Side-chain swaps in an antibody Fv against a Burkholderia crAss001_48 related protein

The site posed a problem of polarity. Its mostly helical surface was crowded with glutamate, arginine and glutamine, with only scattered nonpolar side chains, so a binder had to find something to pack against while satisfying the polar groups it covered. The target was a crAss001_48 related protein from Burkholderia, possibly a single domain of it. Nothing was measured: the structures were predicted, and every effect on binding was a computational judgement of the modelled interface.

Target sequence: MTVANRPDYQQRVIDEREQLAERLVSLERFVASQKFMELHRCDRFLLSAQLGAMKQYEQLLQERIWRFE

Starting antibody Fv: VH: EVKLQESGPSLVKPSQTLSLTCSVTGDSVTSGYRSWIRQFPGNRLEYMGFVSLAGRTYYNPSLKSRISITRDTSKNQYYLDLNSVTTEDTAVYYCANGPFIYWGQGTTVTVSS VL: DIELTQSPATLSVTPGNSVSISCRASQSVKRKGRFVHLFWYQQKSHESPRLLIKYADILASGIPSRFSGSGSGTDFTLSINSVETEDLAVYFCQQASNRRVTFGGGTKLEIK

Heavy- and light-chain residues carry the prefixes H: and L:, and target residues carry none. Numbering runs sequentially along each chain and follows no antibody scheme. Each round was built on the best design so far, called the template, and compared with it.

In the starting model, the heavy chain's CDR-H1 and CDR-H2 loops covered Gln56, Gln59, Leu60, Glu63 and Trp66. The light chain lay against Ala21, Glu22, Val25 and Glu28, and its CDR-L3 loop reached Trp66 and Glu69.

Round 1. The swap was H:G32S, in CDR-H1, where H:Gly32 only grazed Gln59. It was favored by the calculation and became the template. H:Ser32 formed a hydrogen bond to Gln59. A small hydroxyl group probably suited this spot because it could engage the glutamine amide while adding little bulk.

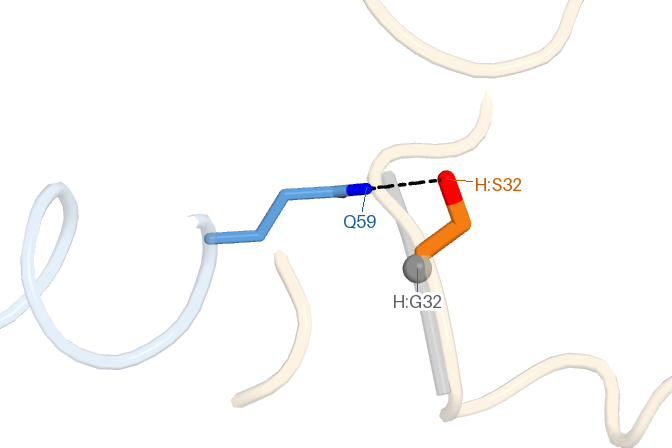
H:G32S beside Gln59, with the old residue in gray, the new side chain in orange and the target in blue. These views use one predicted model apiece and draw its polar contacts as dashes; some don't hold up in repeat predictions, and the text doesn't count them.

Round 2. H:L53G + H:R56Y + L:K32R altered CDR-H2 and CDR-L1. H:Leu53 had packed against Gln59 and Leu60, with its backbone hydrogen-bonded to Glu63. H:Arg56 had sat near the like-charged Arg67, and L:Lys32 had brushed Arg17 and Glu18. Computed binding went down sharply, and the template was kept. The variant could not be placed reliably, so there were no new contacts to read. Removing the leucine side chain from one of the site's few nonpolar patches was a plausible cause, but the swaps could not be separated.

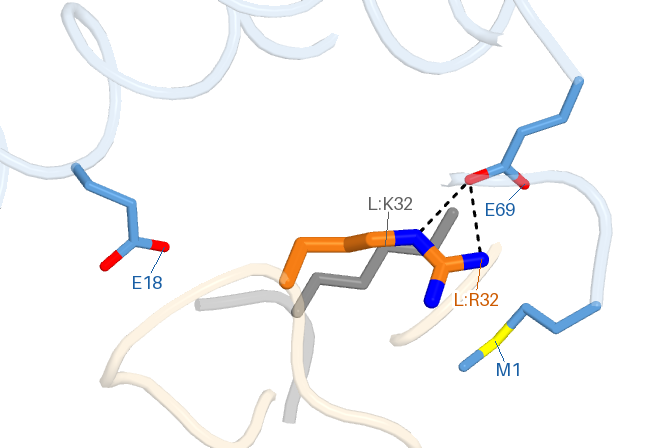
L:K32R, shown with target residues Met1, Glu18 and Glu69.

Round 3. In H:S52W + L:K32T + L:R99F, the outgoing H:Ser52 of CDR-H2 had hydrogen-bonded to Glu63, and L:Lys32 had lain at the fringe near Arg17 and Glu18. L:Arg99, in CDR-L3, had rested on Trp66 and formed a salt bridge with Glu69. The calculation strongly disfavored the set, which was dropped. No trustworthy binding geometry emerged. Tryptophan may have been too large for the serine's place beside Glu63, and phenylalanine could not pair with Glu69, though neither was tested alone.

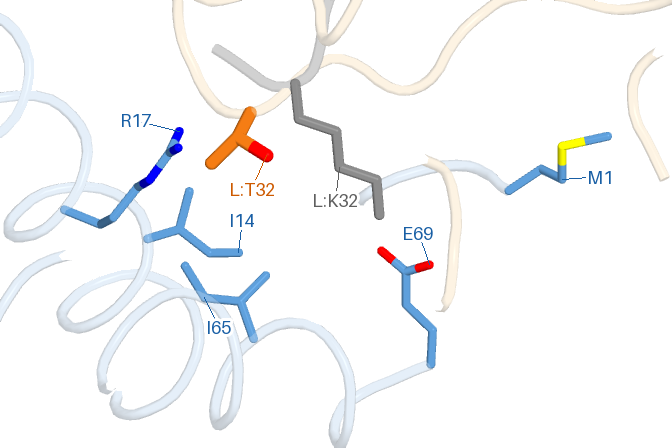
L:K32T, shown with target residues including Ile14, Arg17 and Ile65.

Round 4. H:L53W + L:G33E + L:F35S came next. H:Leu53 had lain on Gln59 and Leu60, while in CDR-L1, L:Gly33 had skimmed Glu18 and L:Phe35 had covered Ala21, Glu22 and Val25. This combination was expected to reduce affinity greatly and was not kept. The position of the Fv became uncertain. Each swap carried a possible cost: a bulky ring in the leucine's place, a carboxylate near Glu18, and a serine too small to cover the patch around Val25.

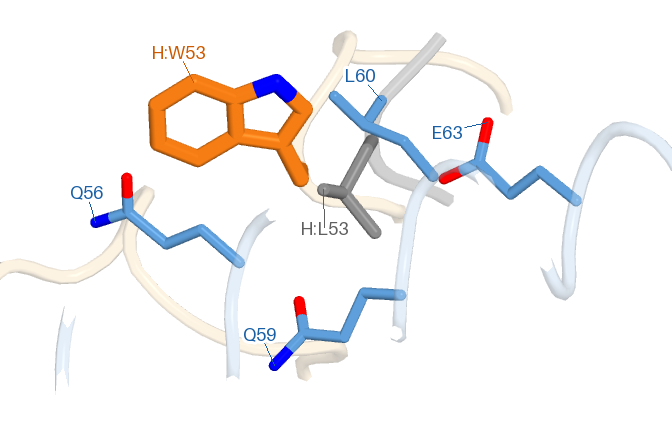
H:L53W with Gln56, Gln59, Leu60 and Glu63 of the target.

Round 5. H:S52G removed the hydroxyl group through which H:Ser52 had bonded to Glu63. The change was computed to be unfavorable, so the serine stayed. H:Gly52 made only glancing contact with Glu63, and elsewhere L:Arg31 came close to the like-charged Arg17. Since this was a lone swap, it suggested that the hydrogen bond to the carboxylate mattered, although glycine may also have loosened the loop.

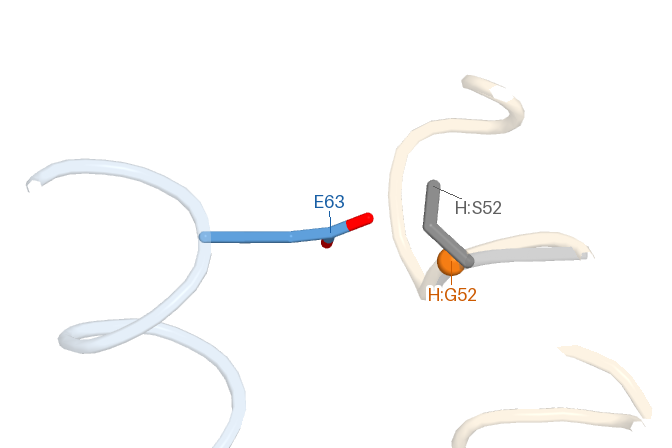
H:S52G next to target Glu63.

Round 6. H:A54L enlarged a CDR-H2 residue whose backbone had hydrogen-bonded to Glu63. Computed binding fell steeply, and the template was unchanged. H:Leu54 packed against Leu60 and Glu63, and H:Tyr58 reached Trp66, but the backbone bond at position 54 was gone. So were the hydrogen bonds from H:Ser32 to Gln59 and from H:Tyr33 to the Glu63 backbone. On this template, the added bulk appeared to shift the heavy-chain loops, gaining packing at the expense of polar contacts.

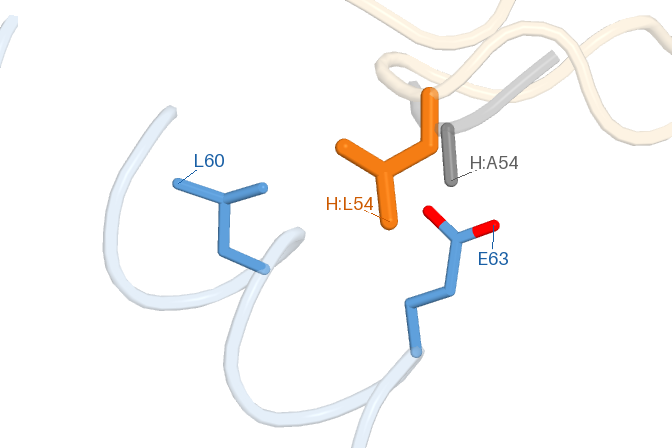
H:A54L with target residues Leu60 and Glu63.

Round 7. The swaps were H:L53M + L:S61K + L:R99D. H:Leu53 had contacted Gln59, Leu60 and Glu63, L:Ser61 in CDR-L2 had grazed Glu28 and Ala32, and L:Arg99 had engaged Trp66 and Glu69. The set was computed to be highly unfavorable and was discarded. The model settled on no dependable arrangement. Turning the partner of Glu69 into another acid could have replaced attraction with repulsion, but the methionine and lysine may also have contributed.

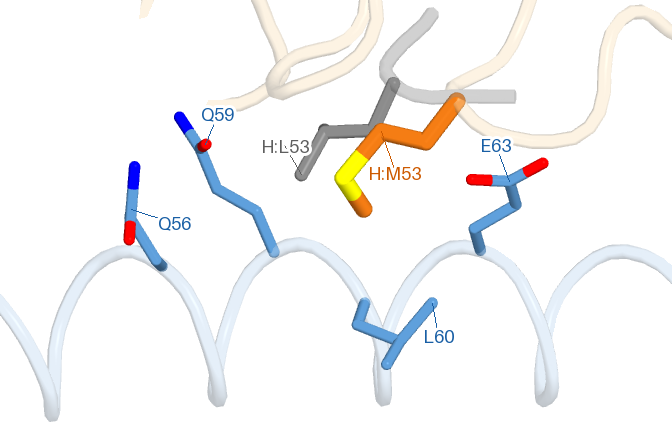
H:L53M among target residues Gln56, Gln59, Leu60 and Glu63.

Round 8. L:R34K + L:F35I changed neighbors in CDR-L1. In the template, L:Arg34 had packed and formed a salt bridge with Glu22, and its backbone had hydrogen-bonded to Glu18. L:Phe35 had covered Ala21, Glu22 and Val25. The pair was expected to enhance affinity and became the template. L:Ile35 covered the same patch, whereas L:Lys34 made no lasting contact. In CDR-L2, L:Asp57 gained a salt bridge with Arg29, and L:Ile58 packed against Glu28 and Arg29. Meanwhile H:Ser32 lost its hydrogen bond to Gln59, and H:Tyr33 lost those to Gln59 through its own backbone and to the Glu63 backbone. The smaller side chains may have let the light chain settle differently on the helix, though neither swap could be credited alone.

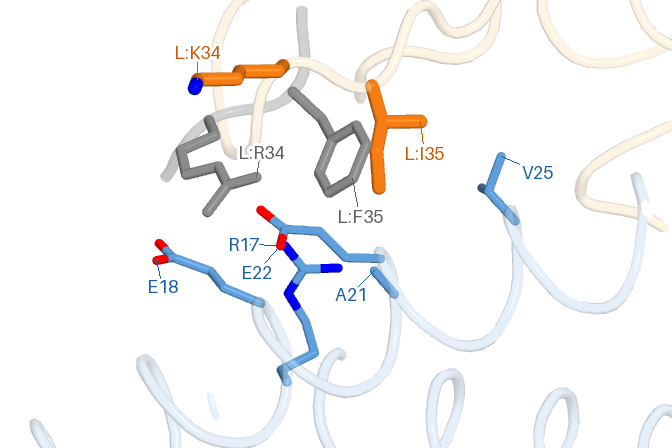
L:F35I and L:R34K facing Arg17, Glu18, Ala21, Glu22 and Val25.

Round 9. H:L53F + H:F100V + L:K54R touched both chains. H:Leu53 had by now been packing against Gln56, Gln59 and Leu60, and H:Phe100 in CDR-H3 had no stable target contact. The framework residue L:Lys54 had packed and paired with Glu28, close to the like-charged Lys55. The variant was heavily disfavored by the calculation and set aside. Its placement was too uncertain to interpret. Glycine, tryptophan, methionine and phenylalanine at H:53 had now all appeared in such variants, hinting that leucine's shape mattered, but other swaps had always accompanied them.

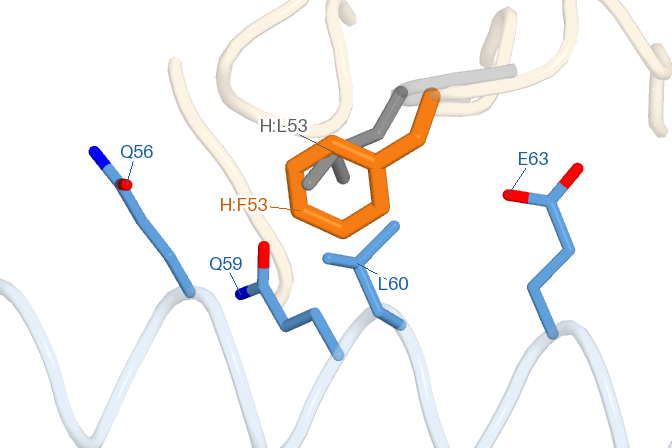
H:L53F with target residues Gln56, Gln59, Leu60 and Glu63.

Round 10. H:A54L + L:V36T + L:R99Y was applied to the template from round 8. H:Ala54 had bonded to Glu63 through its backbone, L:Val36 in CDR-L1 had no regular target contact, and L:Arg99 had lain on Trp66 while pairing with Glu69. Computed binding went up, and all three swaps were carried forward. L:Tyr99 packed on Trp66 and hydrogen-bonded to Gln62, a natural fit for an aromatic ring bearing a hydroxyl. H:Leu54 packed against Glu63 and this time kept the backbone bond, while L:Thr36 stayed out of the interface. H:Ser52 and H:Arg56 also came to rest on Trp66. H:Arg56 was no longer close to Arg67, and in the new template it paired with Glu69. The contrast with round 6 suggested that leucine at H:54 depended on its surroundings, and it may have been tolerated here without being the source of the gain.

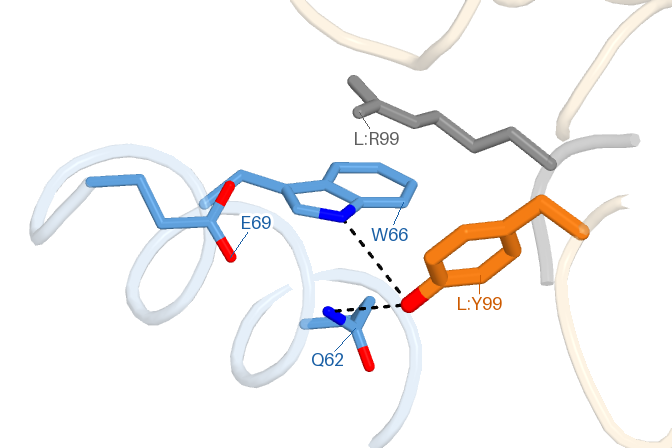
L:R99Y with target residues Gln62, Trp66 and Glu69.

Round 11. L:K32T was tried alone, replacing a lysine that only brushed Glu18. The calculation was essentially indifferent, and the template stood. L:Thr32 packed against Glu18, and the H:Leu53 backbone regained its hydrogen bond to Glu63. These contacts brought no clear predicted benefit, which suggested that this edge position contributed little.

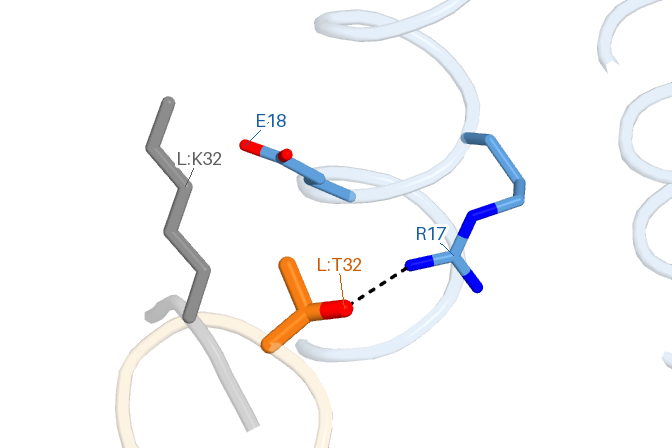
L:K32T near target residues Arg17 and Glu18.

Round 12. L:A60N altered a CDR-L2 residue that had no persistent contact with the target. Computed binding was about the same, so the alanine was retained. L:Asn60 did not engage the target either, presumably because its amide had no partner within reach.

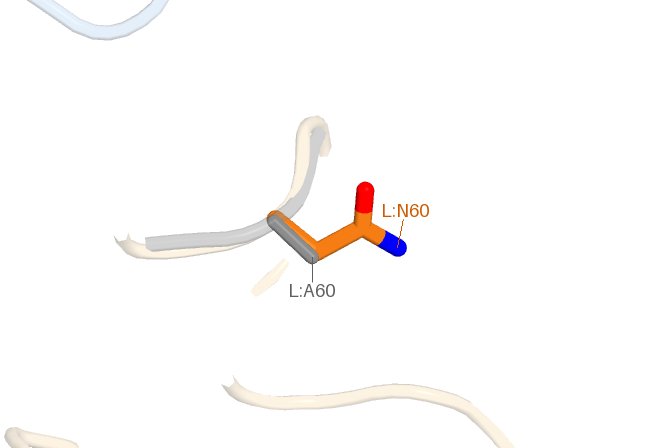
L:A60N, with no target residue near enough to be drawn.

Round 13. In H:Y33I + H:R56M + L:I58E, H:Tyr33 had packed against Gln59 and Trp66, H:Arg56 had lain on Trp66 and paired with Glu69, and L:Ile58 had rested on Glu28 and Arg29. A large reduction in affinity was expected, and the swaps were rejected. No credible bound arrangement was found. The set removed an aromatic neighbor of Trp66, took away the charge facing Glu69 and put an acid beside Glu28, any of which could have been responsible.

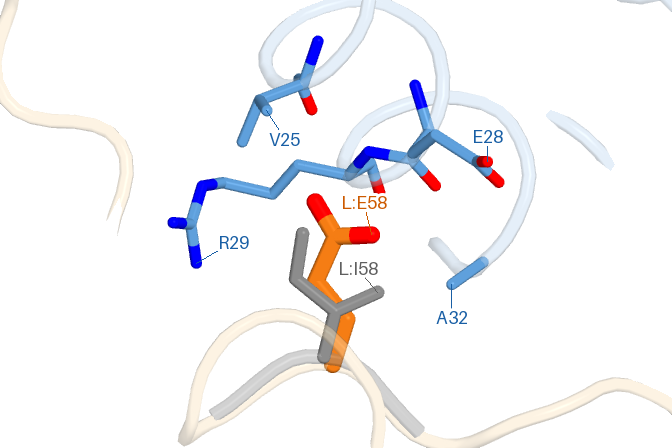
L:I58E overlaid on the template's pose, with Val25, Glu28, Arg29 and Ala32.

Round 14. H:L54Y + L:D57E replaced the leucine that packed and backbone-bonded with Glu63, along with the aspartate that paired with Arg29. The calculation disfavored the pair by a wide margin, and the template remained. Yet H:Tyr54 kept the Glu63 contacts and added packing on Arg67, and L:Glu57 kept the salt bridge. The contacts did not explain the decline.

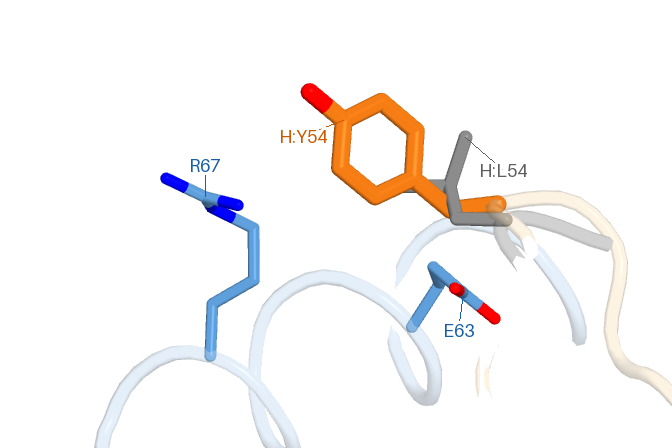
H:L54Y with target residues Glu63 and Arg67.

Round 15. L:K32T + L:S97L changed the lysine at the margin of Glu18 and a CDR-L3 serine with no sustained target contact. The pair was computed to be roughly neutral and was not adopted. L:Thr32 only skimmed Glu18, L:Leu97 remained uninvolved, and L:Arg31 packed against Arg17. As in round 11, changes at the periphery seemed to matter little.

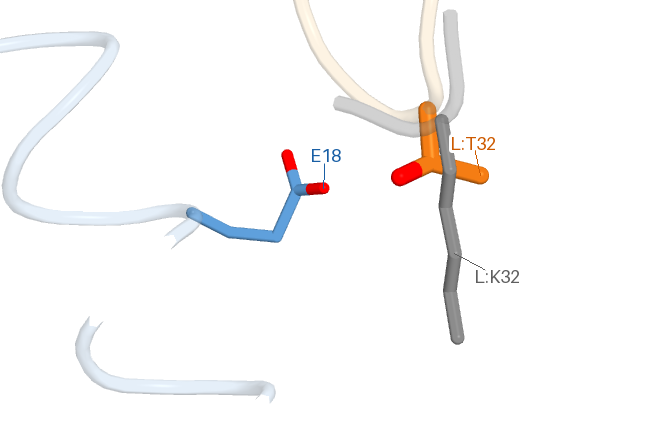
L:K32T beside target Glu18.

Round 16. L:I58V shortened the CDR-L2 side chain that packed against Glu28 and Arg29. This was computed to be strongly unfavorable, and the isoleucine stayed. L:Val58 still touched Arg29 but no longer packed on Glu28. Charged side chains have nonpolar stems, and isoleucine's extra carbon was probably needed to span these ones.

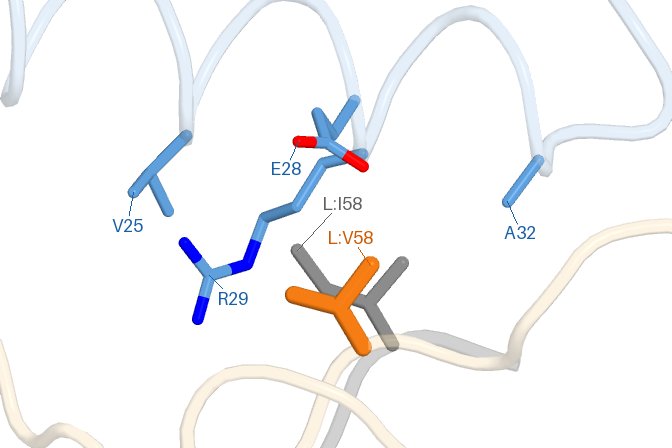
L:I58V with target residues Val25, Glu28, Arg29 and Ala32.

The best design overall was the template from round 10, carrying H:G32S + H:A54L + L:R34K + L:F35I + L:V36T + L:R99Y. The calculation favored it far above the starting Fv, although confidence in its predicted interface was only moderate.

Final antibody Fv: VH: EVKLQESGPSLVKPSQTLSLTCSVTGDSVTSSYRSWIRQFPGNRLEYMGFVSLLGRTYYNPSLKSRISITRDTSKNQYYLDLNSVTTEDTAVYYCANGPFIYWGQGTTVTVSS VL: DIELTQSPATLSVTPGNSVSISCRASQSVKRKGKITHLFWYQQKSHESPRLLIKYADILASGIPSRFSGSGSGTDFTLSINSVETEDLAVYFCQQASNYRVTFGGGTKLEIK

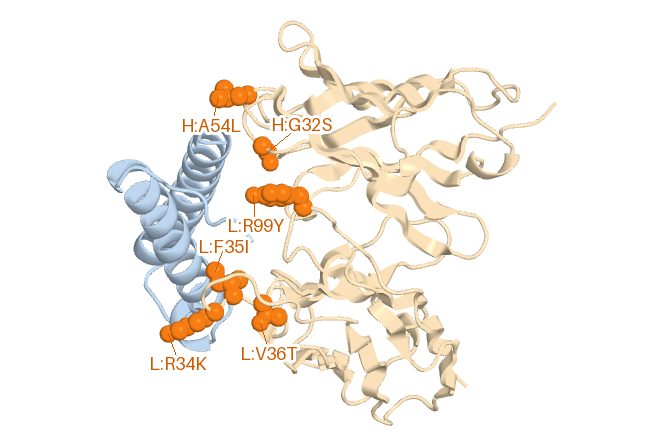
The whole final complex, with the target in pale blue, the Fv in pale orange and the side chains that differ from the start as orange spheres.

The predictions favored a binder that held two regions of this target. In one, Trp66 was surrounded by the aromatic H:Tyr33, H:Phe50 and L:Tyr99, together with H:Ser52 and H:Arg56. The polar groups nearby were met by a small hydroxyl at H:52 and the backbone at H:54 for Glu63, a tyrosine hydroxyl at L:99 for Gln62, and a positive charge at H:56 for Glu69. Leucine at H:53 covered Gln59 and Leu60. Serine was preferred to glycine at H:32, although its hydrogen bond did not survive into the final model.

In the other region, the predictions favored nonpolar packing flanked by complementary charges. L:Ile35 covered Ala21, Glu22 and Val25, L:Tyr55 lay on Val25 and Glu28, and L:Ile58 spanned Glu28 and Arg29. L:Lys54 paired with Glu28, and L:Asp57 with Arg29.

The clearest computed warnings, from single swaps, were against shortening L:Ile58, removing the H:Ser52 hydroxyl, and enlarging H:54 where that cost the surrounding hydrogen bonds. Combined swaps argued more tentatively against replacing H:Leu53 or placing acids beside the target's glutamates. The swaps tried at the peripheral positions L:32, L:60 and L:97 offered no predicted gain.